User: The target is a bacterial peptidyl-prolyl cis-trans isomerase.

Target sequence: MKIKKGCEVTFHYELRDEKGELIDSTFGGEPVHYVHGEGELISGLEEFLEGEEPGFTARVTISPEDGYGVRTEDLVVYAEADNFDDSVELKVGEVVETEDPDGETIEFVITEIDGDKVFLDGNHPLADKTLDYKIEVLEVA

Starting nanobody, numbered sequentially along the chain: QLQLVESGGGLVQAGGSMRLSCAASRNIRDFIMGWHRQAPGKQRELVAKISDHGTAYADSVKGRFTISRDNTKNTVYLQMNSLKVEDTAVYYCAASDRGGELDYWGQGTQVTVSS

Predicted starting complex, target first:
């Protein structure tokens, strides 16, 4: 069966950055299961899997723009400590949530606290990375 | 309807280089373009794919082959370096409609690598 929208796909991957450093791997463990065409994978990877069959293997290179995005300073912001609910623990590494104008939840990581200023970064950890995948398709249903 | 015509195949010695071209009858911007090959007695296999989002290569050709495209000429290329006898095959250009259900194939061009 060829992969198309609505198929349940089982595959292994190994993800490295452009310097060859390992980021993640499923080989030697449990494969990934996803439904194709539902936005469960980054679109750049999903498009190269479309139309393929069990036994397919490839090396896929995806630019940052089509992966987890290019890092933007628009998501590096600060807020006054007084603007946070008393229940929120303000410390470096803590995740805080807010909403964008469209009502979507945005997560920020606290990167620095300098006096009464709390510095926040909303960029994905893999932003700016070229993604090098090794993939192997196991099952399509 | 999209028509694909391959060219550039022929005889080459092992260790040599060859460049295949695939001319498309219309704009290819919205397609996932690719090269497949079929050796005698074997099933057709992927060689490379290209889209606006990136490239994919079979393990056997990574580092030796490079896929590229020129949207202004509606043409896809396969640069093949360090050719081996096992690269001998008919090479097919292919296009997949993004999110579509139709694949388009060329007639194929023979590549023969001699020792």
């Amino acid at each position: 069966m060829k992969i198309k929208k609505g198929c349940e796909v089982t595959f292994h991957y190994e993800l490295r950055d452009e310097k060859g450093e390992l980021i993640d791997s499923t080989f030697g463990g449990e494969p990934v299961h996803y439904v194709h065409g539902e936005g469960e994978l980054i679109s750049g990877l999903e498009e190269f899997l479309e139309g393929e069959e069990p036994g397919f293997t490839a090396r896929v290179t995806i630019s940052p723009e089509d992966g987890y995005g290019v890092r933007t300073e628009d998501l590096v912001v600060y807020a006054e400590a007084d603007n946070f609910d008393d229940s929120v623990e303000l410390k470096v590494g803590e995740v805080v949530e807010t909403e964008d104008p469209d009502g979507e939840t945005i997560e920020f990581v606290i990167t620095e606290i300098d006096g009464d200023k709390v510095f926040l970064d909303g960029n994905h950890p893999l932003a700016d990375k070229t993604l090098d995948y090794k993939i192997e398709v196991l099952e399509v249903a | 309807q999209l028509q694909l015509v391959e060219s550039g195949g022929g005889l080459v010695q092992a260790g040599g280089s060859m460049r295949l071209s695939c001319a498309a009858s219309r704009n290819i911007r919205d397609f996932i373009m690719g090269w497949h090959r079929q050796a005698p007695g074997k099933q057709r296999e992927l060689v490379a794919k290209i889209s606006d989002h990136g490239t994919a290569y079979a393990d056997s050709v990574k580092g030796r082959f490079t896929i590229s495209r020129d949207n202004t000429k509606n043409t896809v290329y396969l640069q093949m370096n360090s050719l081996k006898v096992e690269d001998t095959a008919v090479y097919y250009c292919a296009a997949s409609d993004r999110g579509g259900e139709l694949d388009y194939w060329g007639q194929g061009t023979q590549v023969t690598v001699s020792s």

Every structure and binding effect discussed here is computed rather than measured.

Briefly, for the first step: T55S+A56Y+G99Q in the binder, and binding?

Model: The edits impair predicted binding. In the starting binder's CDR2, T55 makes a backbone hydrogen bond with target T61, and A56 rests against target F48 and V60, while G99 in CDR3 only grazes target E50. The variant has no reliable placement. Tyrosine may be too large for alanine's spot, but this step cannot separate the edits. The start remains the running best.

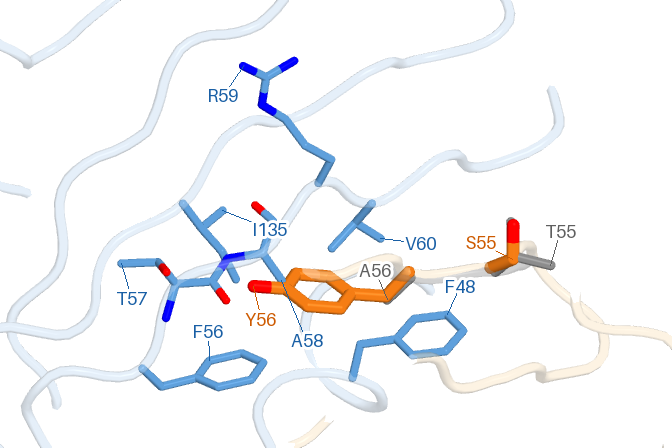
A56Y and T55S laid onto the earlier pose near target F48, R59 and V60, with old side chains gray, new ones orange and target residues blue. Throughout, dashed lines are the polar contacts of just the one model drawn; the text goes by what most predictions agree on, which may be fewer bonds.

User: Does I32V+H53K+D97E push affinity up or down?

Model: Up, in the prediction, making this the running best. Binder H53 lies against target E47 and D66 and hydrogen-bonds to D66. K53 keeps both neighbours, forms a salt bridge with D66, and adds contact with target G44, a hydrogen bond to S43 and a backbone bond with S63. Lysine plausibly suits this acidic patch, although binder D52 now sits near the like-charged target E47. Binder V32 touches E47 as isoleucine does, and position 97 has no steady contact either way.

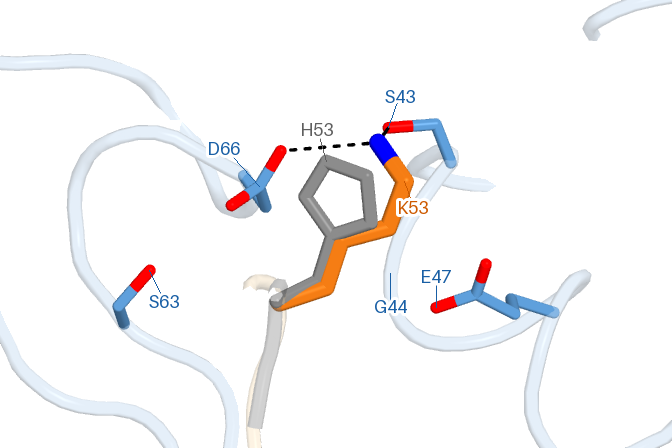
H53K beside target S43, G44, E47, S63 and D66.

User: Tell me whether G54F affects binding.

Model: It seems to: predicted binding improves greatly, and the edit is carried forward. Glycine at this CDR2 position hardly reaches target F48 and T61, whereas phenylalanine settles against target E47, F48 and V60. Burying that largely nonpolar surface probably outweighs binder K53 losing its salt bridge with target D66 and its backbone bond with S63. Elsewhere, binder D103 gains a salt bridge with target K2, and binder K62 leaves target R59.

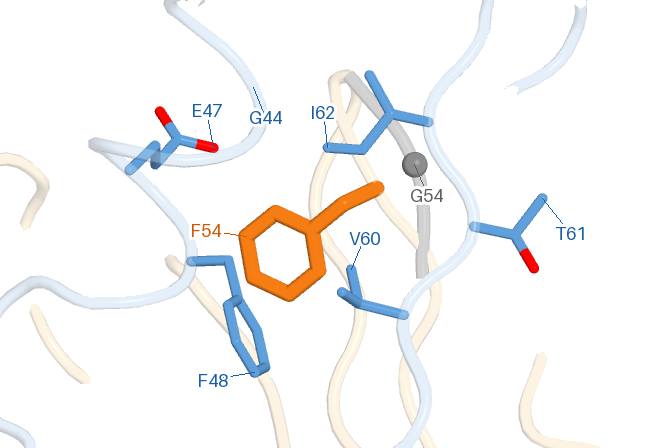
G54F among target E47, F48, V60 and T61.

User: Compared with the running best, does the F54E version bind better?

Model: No, predicted binding declines sharply, so F54 stays. With the ring that covers target E47, F48 and V60 removed, no dependable pose emerges. Glutamate would put a negative charge against nonpolar side chains and beside target E47, a likely mismatch with both.

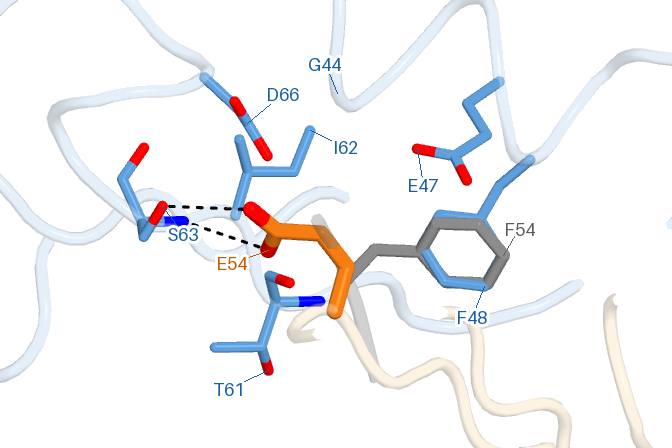
F54E with target G44, E47, F48 and T61.

User: Briefly: Y57L and binding?

Model: It impairs modelled binding, and Y57 is kept. Either residue at this CDR2 position makes the backbone hydrogen bond with target R59, and the variant also brings binder K62 against R59. The contacts don't explain the decline.

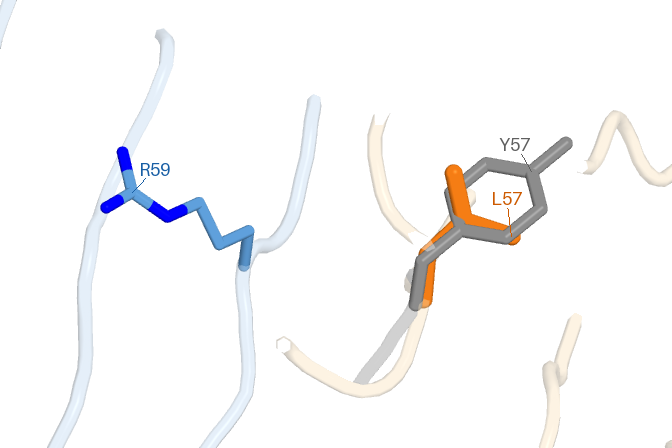
Y57L next to target R59.

User: In your view, does K53Y move affinity up or down?

Model: Far down, by prediction, so K53 stays. The binder's lysine lies along target G44, E47 and D66, while the tyrosine variant cannot be placed with confidence. A bulky, neutral ring may fit this acidic patch less well than a flexible, positive chain.

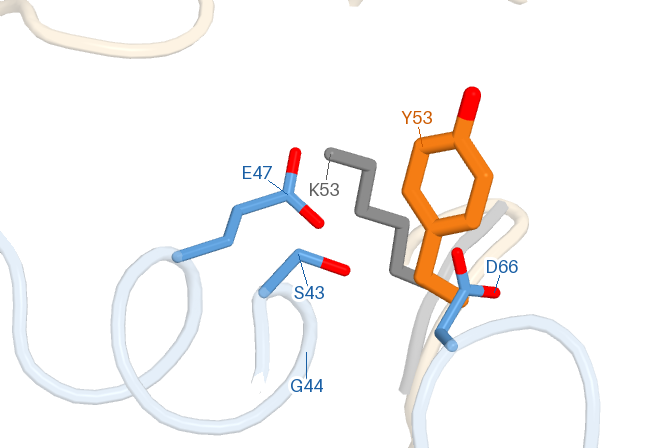
K53Y near target S43, G44, E47 and D66.

User: Tell me whether V32R+S51R+T55L changes how the binder binds.

Model: It seems to: computed binding weakens greatly, and the edits are dropped. Binder position 32, in CDR1, trades contact with target E47 for contact with E50 and a hydrogen bond to its backbone. Binder S51 hydrogen-bonds to target E47, and R51 leans on that residue and bonds to its backbone. L55 loses the binder's backbone bond with target T61.

Binder K53 gains salt bridges with target E47 and D66, but binder K49 loses its hold on target F48. The larger side chains may shift CDR2 out of register, though no single edit can be blamed.

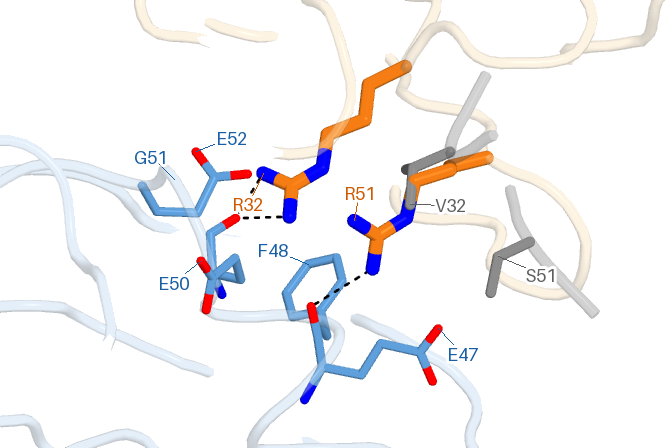
S51R and V32R with target E47, F48, E50 and E52.

User: Against the running best, has the R98K version improved binding?

Model: Yes, predicted binding improves, and K98 joins the running best. At this CDR3 position, both arginine and lysine lie against target E47 and form a salt bridge with it. What is new is a salt bridge between binder E101 and target K4, so the smaller lysine may let the loop settle more favorably.

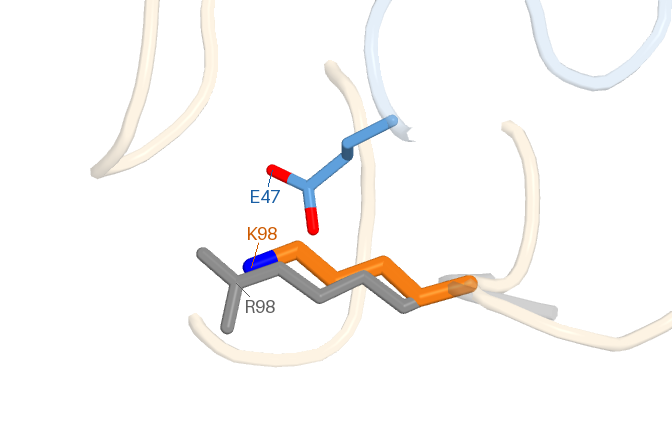
R98K beside target E47.

User: In short: K49T and binding?

Model: It severely impairs predicted binding, so K49 stays. This CDR2 lysine rests on target F48, hydrogen-bonds to its backbone and forms a salt bridge with target E52. Threonine only brushes F48, and presumably lacks both the reach and the charge to stand in.

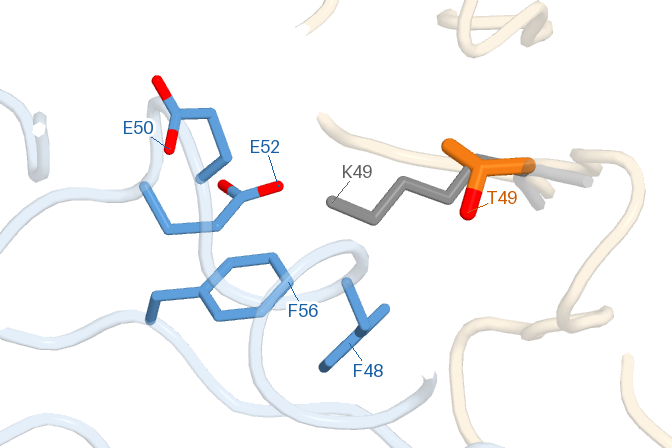
K49T with target F48, E50, E52 and F56.

User: Which way does K53N+Y57Q+K98E push affinity?

Model: Steeply down in the model, and the running best is unchanged. Beforehand, binder K53 touches target G44, E47 and D66, binder Y57 pairs with the backbone of target R59, and binder K98 bridges to target E47. Afterwards there is no trustworthy pose. Removing positive charges and adding a negative one near E47 probably causes repulsion, but the edits' shares are unknown.

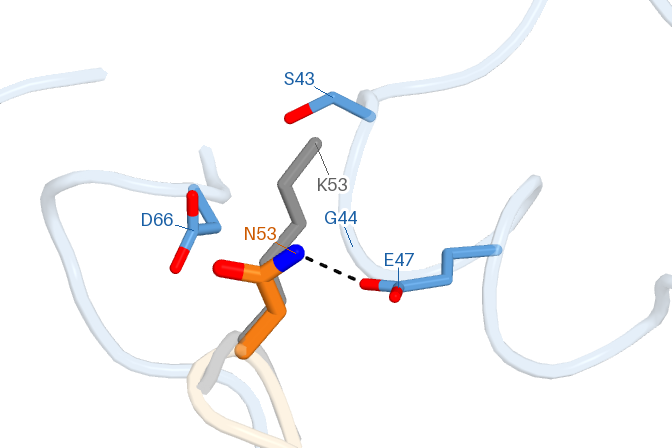
K53N near target S43, G44, E47 and D66.

User: Tell me whether A56V affects binding.

Model: It appears to: predicted binding weakens greatly, so A56 remains. The binder's alanine nestles against target F48 and V60, and with valine no convincing complex forms. The surroundings are nonpolar, but there may be no room for a branched side chain.

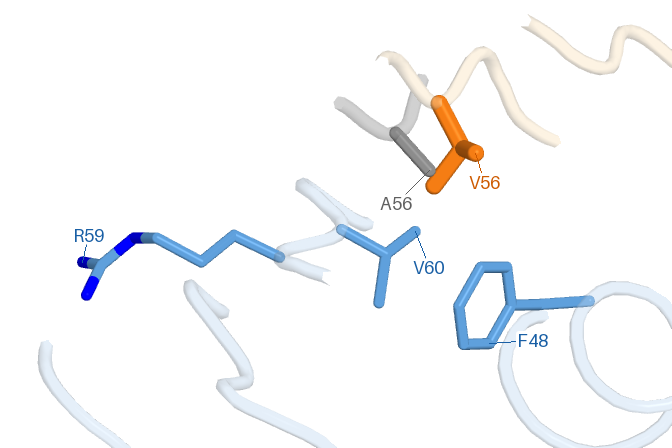
A56V facing target F48, R59 and V60.

User: Does the S51D version bind better than the running best?

Model: No, computed binding declines, and S51 is retained. The binder's serine hydrogen-bonds to target E47, whereas aspartate loses that bond and places a negative charge close to the glutamate. Exchanging an attraction for a repulsion is the likely cost.

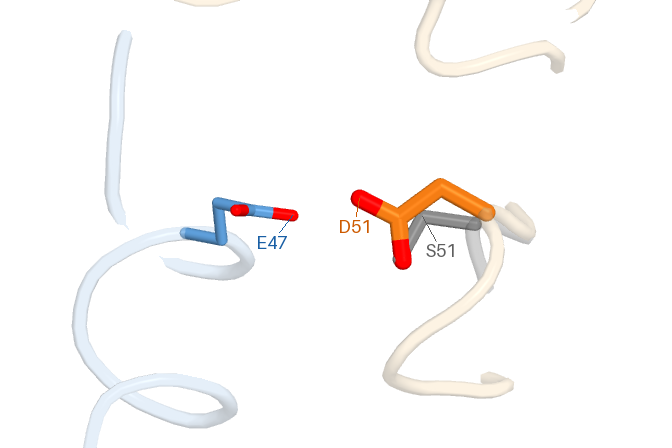
S51D next to target E47.

User: Briefly: K53H and binding?

Model: It impairs predicted binding, so lysine stays. Restoring the binder's original histidine keeps contact with target E47 and D66 and adds a hydrogen bond to D66, but gives up target G44. Binder D52 also stops crowding target E47, yet the design still fares worse. Lysine's reach and steadier positive charge may matter more, which suggests it contributes to the gain in the second step.

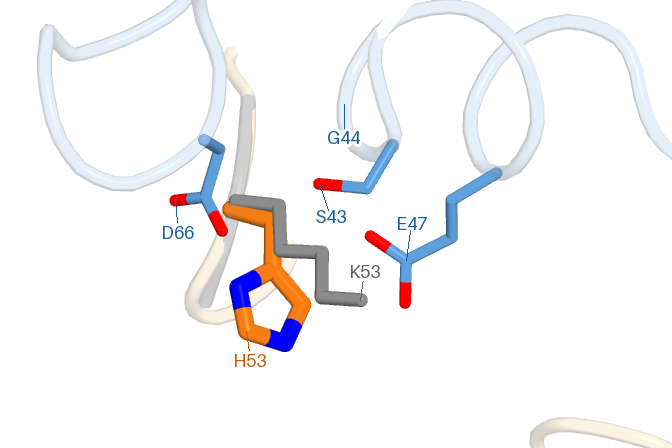
K53H beside target S43, G44, E47 and D66.

User: Would you expect A56I to send affinity up or down?

Model: Down, by a large predicted margin, and A56 is kept. In place of alanine's close fit against target F48 and V60, the isoleucine variant has no reliable pose. Together with valine, this points to a size limit that extra hydrophobicity cannot overcome.

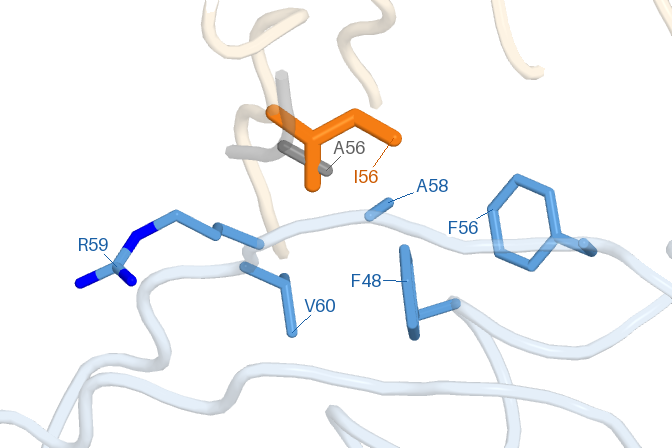
A56I among target F48, F56, A58 and V60.

User: Tell me whether F54G+L102N+D103T alters binding.

Model: It seems to: modelled binding weakens greatly, and none of the edits is kept. Binder G54 gives up the ring's packing against target E47, F48 and V60, and only skims F48 and T61. In CDR3, T103 loses the salt bridge with target K2, while position 102 has no lasting contact before or after. Binder V32 gains contact with target E47 and F48. Given the G54F result, the missing ring probably matters, but the lost salt bridge may too.

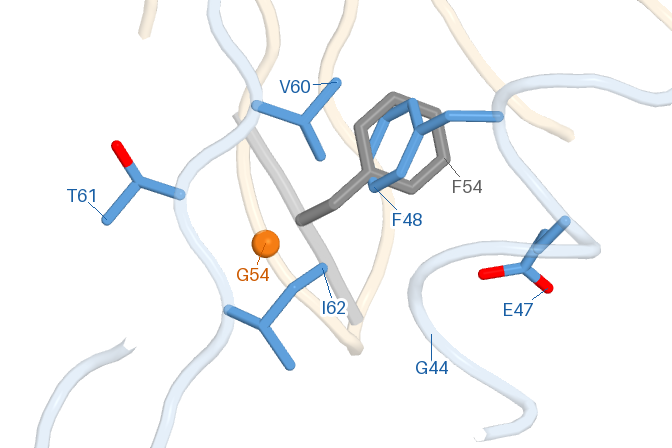
F54G with target E47, F48, V60 and T61.

User: Compared with the running best, does K49R+S51R+Y57F improve binding?

Model: No, predicted binding declines sharply. In the running best, binder K49 engages target F48 and E52, binder S51 bonds to target E47, and binder Y57 pairs with target R59. The variant's placement is too uncertain to assign contacts. The arginines may crowd the surface around target E47 and F48, though none of these edits is tested alone.

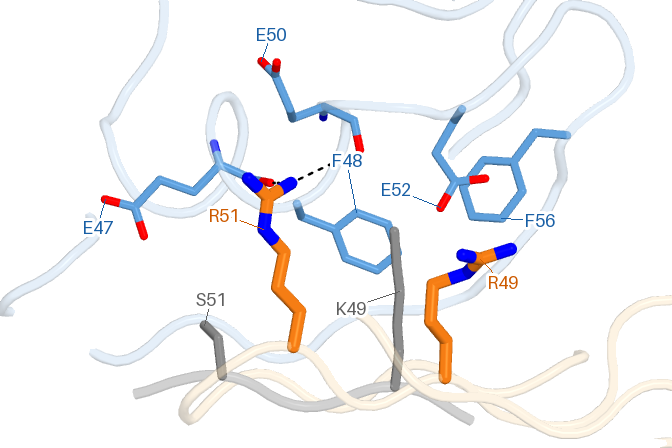
K49R and S51R near target E47, F48, E50 and E52.

User: Which design is best overall, and what does this target want from a binder?

Model: The best carries I32V+H53K+G54F+D97E+R98K: QLQLVESGGGLVQAGGSMRLSCAASRNIRDFVMGWHRQAPGKQRELVAKISDKFTAYADSVKGRFTISRDNTKNTVYLQMNSLKVEDTAVYYCAASEKGGELDYWGQGTQVTVSS

Its predicted binding is far better than the start's, with moderate confidence in the modelled interface.

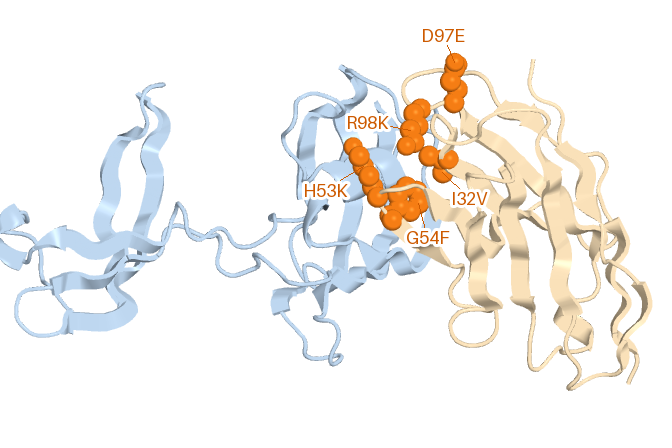
The whole final complex, with the target pale blue, the binder pale orange and side chains that differ from the start as orange spheres.

The predictions favor an interface carried mainly by CDR2. Over target F48 and V60, they favor a large aromatic residue, phenylalanine, at binder position 54 and a small alanine at 56. Alongside, binder T55 and Y57 pair backbone to backbone with target T61 and R59, and tyrosine is preferred to leucine at 57.

Near the target's acidic residues, they favor lysines: binder K49 at target E52, binder K53 by target E47 and D66, and binder K98 at target E47, which also takes a hydrogen bond from binder S51. Around this core, binder L46 rests on target F56, and binder D59, E101 and D103 form salt bridges with target R59, K4 and K2, respectively.

On the binder, the predictions argue against acidic side chains at 51 or 54, a short neutral one at 49, rings at 53, and added bulk at 56.